The target is the molybdopterin synthase sulfur carrier subunit of Micromonas pusilla.

Target sequence: MPRIKVLYFARAREVTGGLADETHDLPDDECHTDALRLALVAKHPGLESVLRTAVFAVNQEYSDGRVSLSERDEVAVIPPISGG

Starting minibinder: SKIFKFVIKVLKRLQEGGDKEELKKELEEKYEEFLKEHGDDEESRKVKRFYEIALEIIDDALRN

All structures and binding effects here come from computation rather than experiment.

The first candidate carries Lys12→Glu, Gln15→Met and Asp60→Asn, and the predicted effect is strongly negative. No reliable complex emerges. Originally, Lys12 forms a salt bridge with target Glu74, which glutamate would likely repel, while Gln15 hydrogen-bonds to target Arg13 and the Tyr8 backbone, a poor job for methionine.

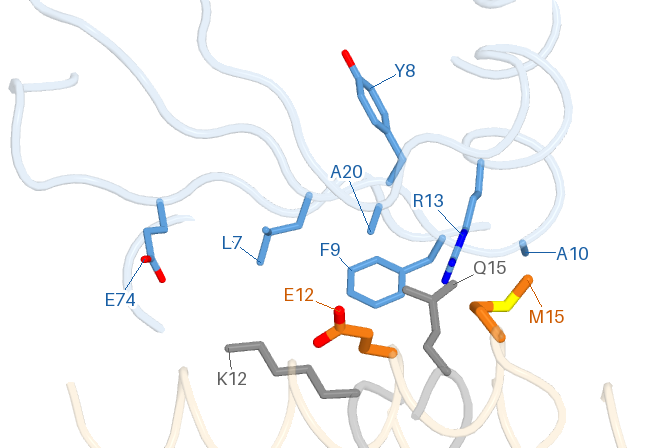
Gln15→Met and Lys12→Glu near target Phe9, Arg13 and Glu74, with old side chains gray, new ones orange and target residues blue. Here and below, any dashes link polar atoms that lie close in one sampled model; the description keeps to bonds found in a majority of the models.

With Ile8→Val, Leu35→Lys, Ile53→Gln and Glu56→Gly, the design is predicted to bind far worse. Gln53 gains hydrogen bonds to the backbone of target Ile78 and Pro79, but glycine gives up Glu56's bonds to target Ile81 and Ser82. The shorter Val8 no longer reaches target Ala57, and position 35 is outside the interface.

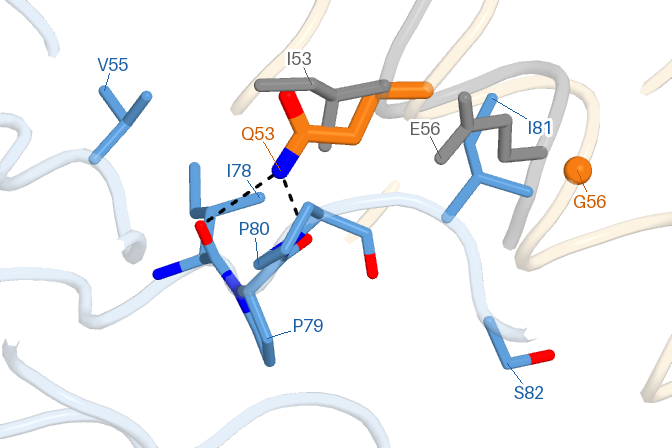
Ile53→Gln and Glu56→Gly beside target Ile78 through Ser82.

Val7→Ile, Ile53→Glu and Glu56→Gly make a much poorer predicted binder. Position 7 has no lasting contact. Glu53 picks up a bond to the target's Ile81 backbone, yet Gly56 only grazes that residue and the binder's Ile57 and Asp60 lose it, suggesting that this end of helix 3 loosens.

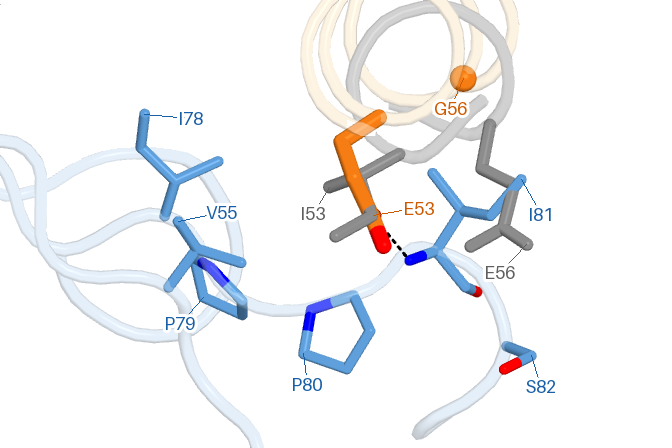
Ile53→Glu and Glu56→Gly near target Pro80, Ile81 and Ser82.

Combining Phe4→Ser, Glu56→Ile and Asp60→Met is predicted to be very damaging. The binding mode becomes uncertain, plausibly because serine cannot cover target Tyr62 as Phe4 does, and isoleucine cannot supply Glu56's hydrogen bonds.

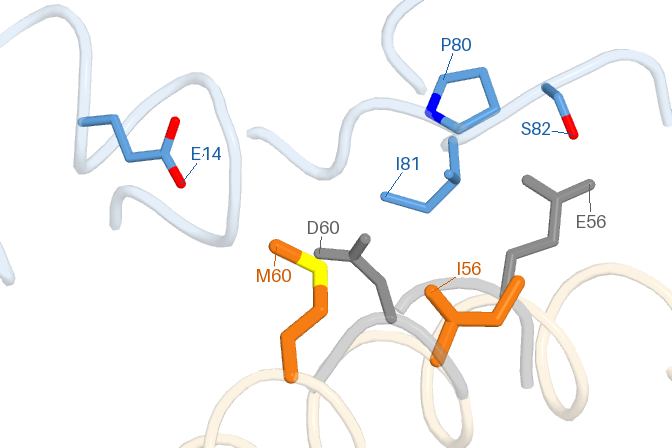
Glu56→Ile and Asp60→Met around target Ile81 and Ser82.

For Phe4→Thr, Phe50→Trp and Ile53→Leu, the predicted effect is sharply negative, without a dependable placement. The original residues rest on target Tyr62, the Val55/Ile78 patch and Pro80, respectively. Tryptophan may be too bulky or threonine too small.

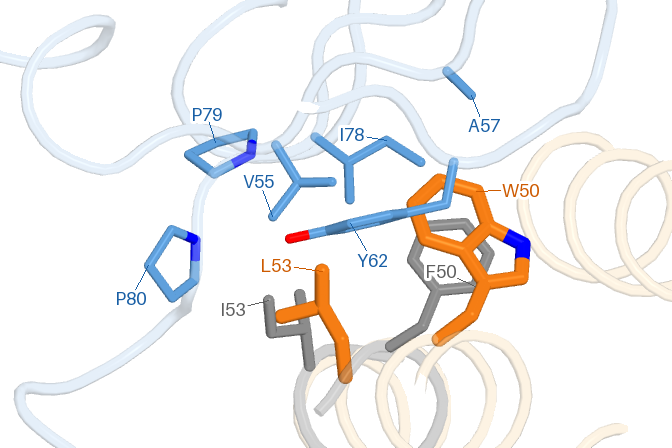
Phe50→Trp and Ile53→Leu near target Val55, Ile78 and Pro80.

A candidate with Phe4→Met, Glu56→Asp and Asp60→Asn is predicted to bind worse. Met4 keeps target Tyr62 and adds Glu61, and Asn60 stays against target Ile81. Asp56 retains the charge but loses the hydrogen bonds, which suggests that glutamate's extra reach matters.

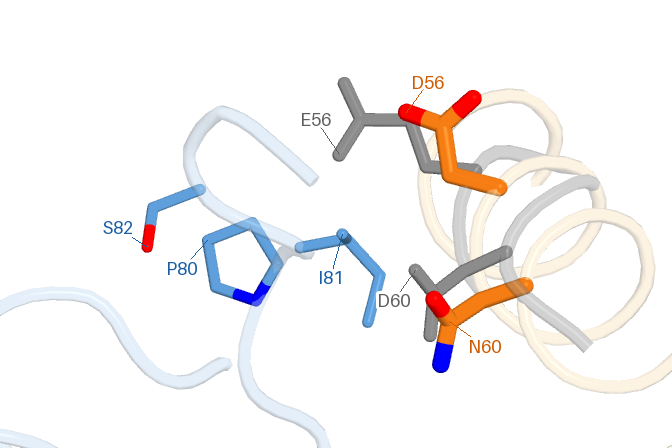
Glu56→Asp and Asp60→Asn beside target Ile81 and Ser82.

Lys46→Arg, Arg49→Leu and Ile53→Phe together are predicted to be highly damaging, and no trustworthy arrangement results. Lys46 originally lies on target Tyr62 and pairs with Asp64, while Arg49 only brushes the target. An aromatic ring at 53 might crowd target Pro80.

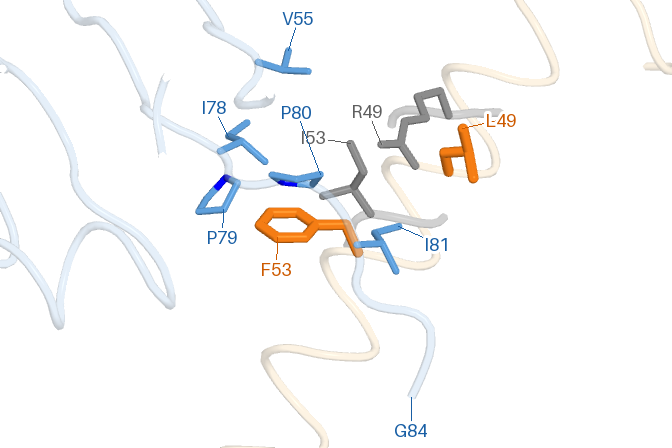
Ile53→Phe and Arg49→Leu near target Pro80 and Gly84.

Next come Phe4→Tyr, Lys12→Glu, Arg49→Leu and Ile57→Asp, giving a far poorer predicted binder. Its position is unresolved. Besides the charge reversal facing target Glu74, it puts a carboxylate where Ile57 meets target Ala10 and Ile81, nonpolar neighbors unlikely to repay the loss of water.

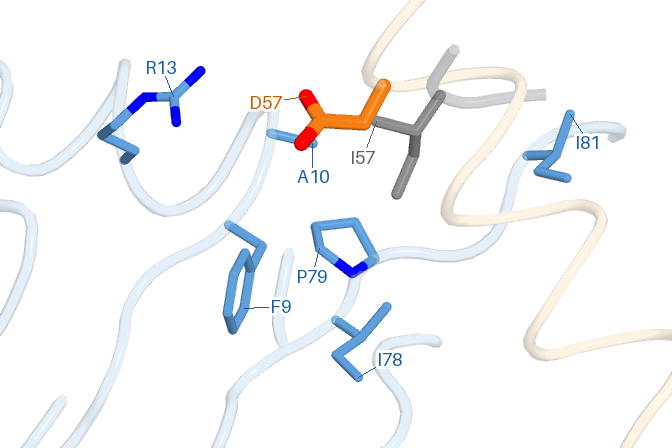
Ile57→Asp near target Ala10 and Ile81.

The predicted effect of Phe4→Asn, Ile8→Tyr and Arg49→Asn is negative. Tyr8 extends its packing to target Phe9 and Ala76, but both asparagines merely skim target Tyr62. The binder also loses Lys12's salt bridge and the hydrogen bonds to target Arg13 and Ser82, so the larger ring may come at a cost elsewhere.

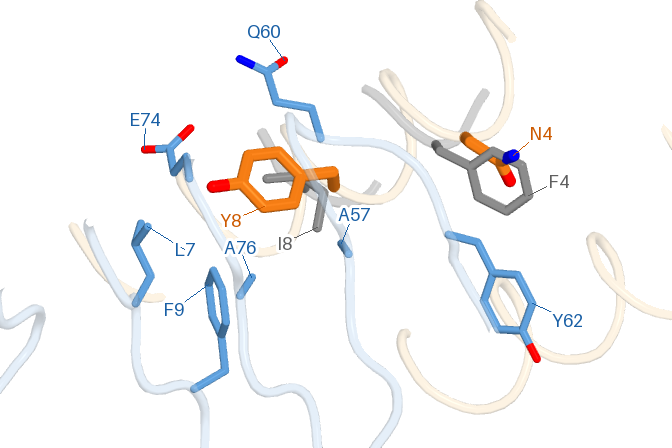
Ile8→Tyr and Phe4→Asn near target Phe9, Gln60 and Tyr62.

Lys12→His, Glu56→Lys, Ile57→Phe and Asp60→Leu leave the design predicted to bind much worse, with no convincing docking. Lysine cannot accept hydrogen bonds as Glu56 does, and phenylalanine may overfill Ile57's place beside target Ala10 and Ile81.

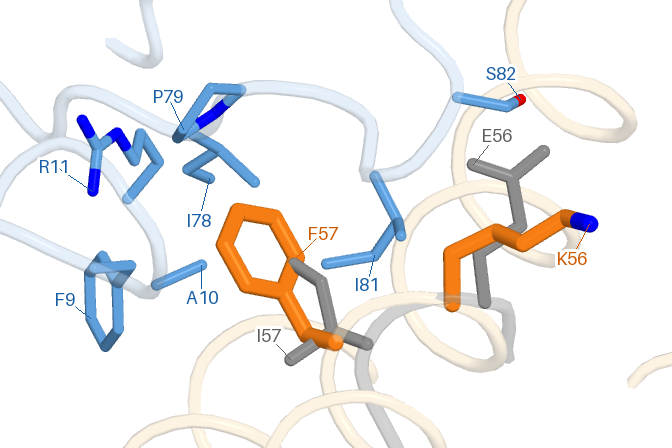
Ile57→Phe and Glu56→Lys, overlaid on the starting pose, near target Ala10, Ile81 and Ser82.

The set Leu11→Ala, Gln15→Ala, Phe50→Asn and Asp60→Leu is predicted to be severely damaging. The complex is poorly defined. Leu11 and Gln15 originally cover target Phe9, and Leu11 and Phe50 share target Ile78, so these smaller replacements probably strip away much of the hydrophobic core of the interface.

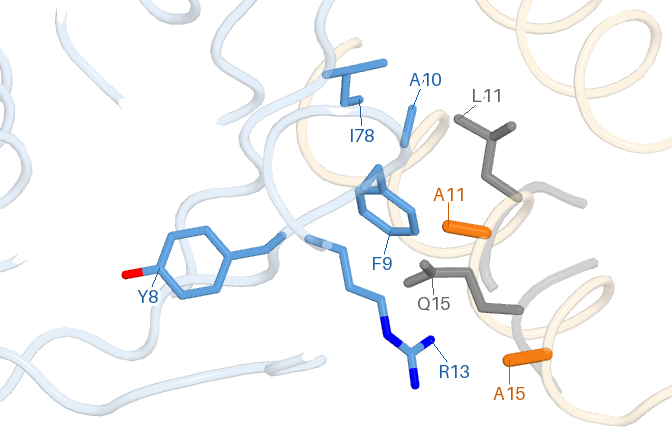
Gln15→Ala and Leu11→Ala, superimposed on the starting pose, near target Phe9, Arg13 and Ile78.

Phe4→Ile, Lys5→Arg and Lys9→Gln are predicted to be advantageous as a group, and this candidate replaces the starting design as the current lead. Ile4 packs against target Gln60 instead of Tyr62, Arg5 keeps its contact with Gln60, and Gln9 makes no lasting contact. The binder's Ser1 gains a backbone bond to target Gln60, and Phe50 spreads onto target Ala57 and Tyr62. Helix 1 may simply seat better, even though the salt bridge to target Glu74 and the hydrogen bond to Arg13 disappear.

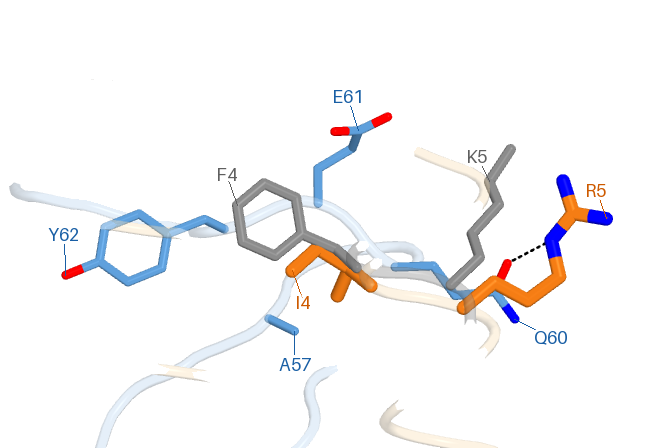
Phe4→Ile and Lys5→Arg beside target Gln60, Glu61 and Tyr62.

Built on that lead, Ile8→Val, Gln9→Lys, Phe50→Met and Glu56→Ala yield a much poorer predicted binder. Val8 still meets target Gln60, and Lys9 grazes it. Met50 keeps target Val55 and Ile78 but loses Ala57 and Tyr62, while Ala56 touches target Ile81 without hydrogen bonding. Ser1's new bond also goes.

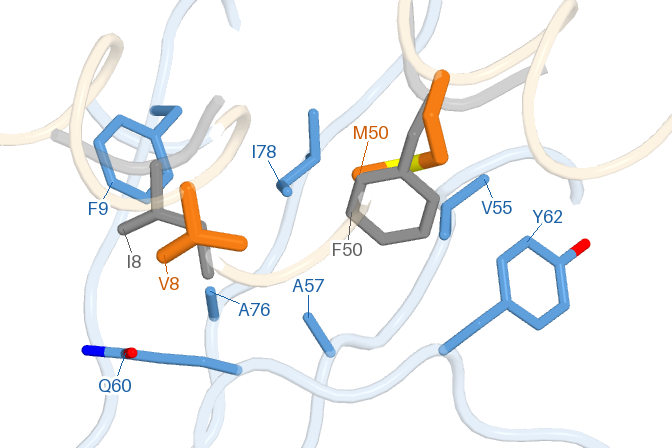
Phe50→Met and Ile8→Val near target Val55, Gln60, Tyr62 and Ile78.

With Ile8→Leu, Arg49→Lys, Ile53→Met and Ile57→Thr, the predicted effect is strongly negative, and the binder finds no clear position. In the current lead, Arg49 bonds to the target's Thr53 backbone and joins Ile53 against target Val55. These modest swaps may jointly disturb the fit, but the contacts single out no cause.

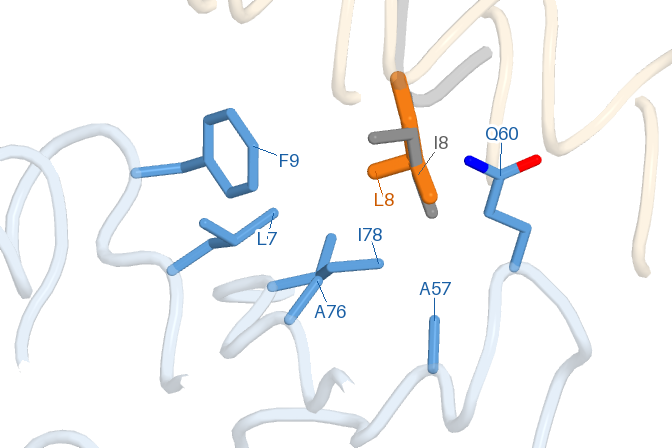
Ile8→Leu near target Ala57 and Gln60.

Glu21→Arg, Phe50→Met, Ile53→Leu and Asp60→His produce a better predicted binder, and all carry forward into the current lead. Met50 now touches only target Tyr62, which the binder's Ile4 and Arg49 also reach. Leu53 adds target Ile78 to its Val55 and Pro80 contacts, His60 stays on target Ile81, and Arg21 is away from the interface. Met50 and Leu53 each appeared in a poorer candidate, so context seems to matter: leucine may cover surface that methionine vacates.

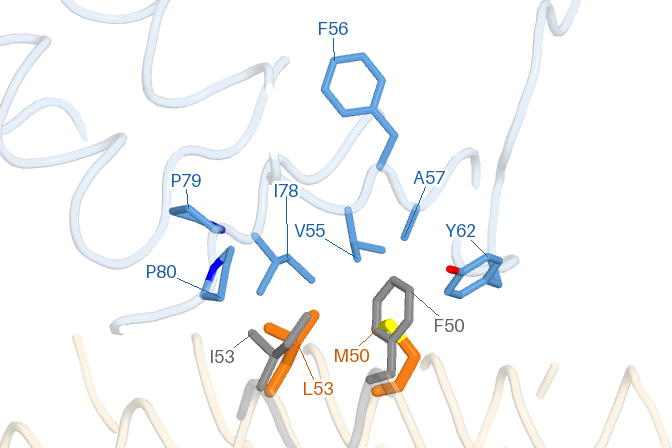
Phe50→Met and Ile53→Leu near target Val55, Tyr62, Ile78 and Pro80.

A candidate adding Ile4→Phe, Gln15→Asn, Glu32→Arg and Glu43→Asp is predicted to bind far worse. Asn15 hydrogen-bonds to target Tyr8 and Arg13, and Lys12 regains target Glu74 while leaving Phe9. Positions 32 and 43 make no stable contact. Both Phe4 and Ser1 lose target Gln60, hinting that this anchor outweighs the recovered polar contacts.

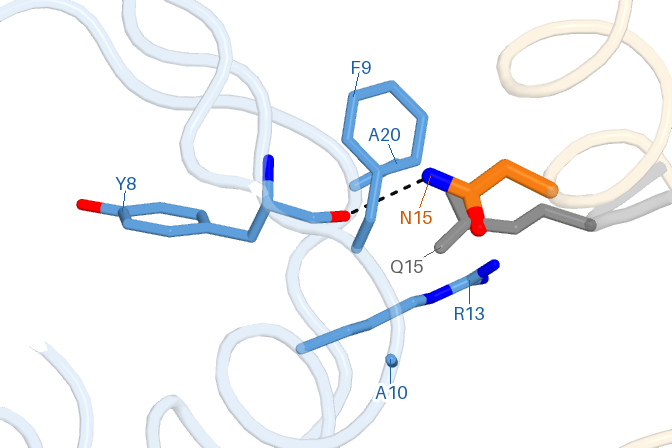
Gln15→Asn beside target Tyr8, Phe9 and Arg13.

The best design overall, a far better predicted binder than the start and with a confidently modelled interface, carries Phe4→Ile, Lys5→Arg, Lys9→Gln, Glu21→Arg, Phe50→Met, Ile53→Leu and Asp60→His.

Final sequence: SKIIRFVIQVLKRLQEGGDKRELKKELEEKYEEFLKEHGDDEESRKVKRMYELALEIIDHALRN

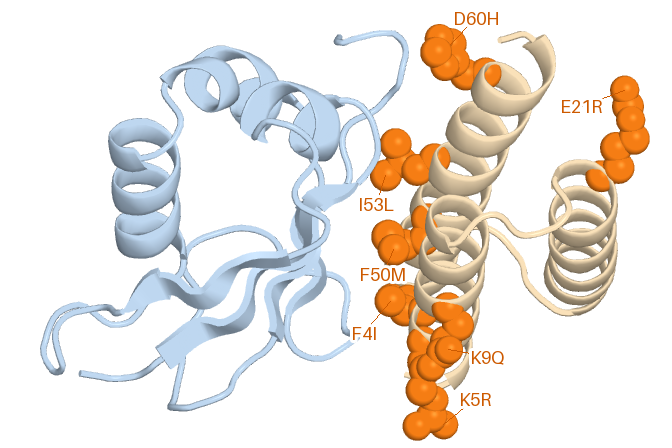
The final complex, with the target pale blue, the binder pale orange and side chains that differ from the start as orange spheres.

No mutation was tested alone, so the lessons are inferences. On helix 1, the predictions favor aliphatic Ile4 and Ile8, with long Arg5 and the Ser1 backbone, around target Gln60 through Tyr62. They keep Leu11, Lys12 and Gln15 over target Phe9, apparently more for packing than for polar bonds. On helix 3, they favor the long chains of Lys46, Arg49 and Met50 on target Tyr62, Leu53 across target Val55, Ile78 and Pro80, and Ile57 against target Ala10 and Ile81. Binder position 56 appears to need glutamate's reach to the target's Ile81 backbone, since every candidate replacing it is predicted to bind worse, while position 60 accommodates histidine. The predictions argue against small polar residues at 4, acid at 12, polar or aromatic residues at 53 and 57, and trading nonpolar coverage for extra hydrogen bonds.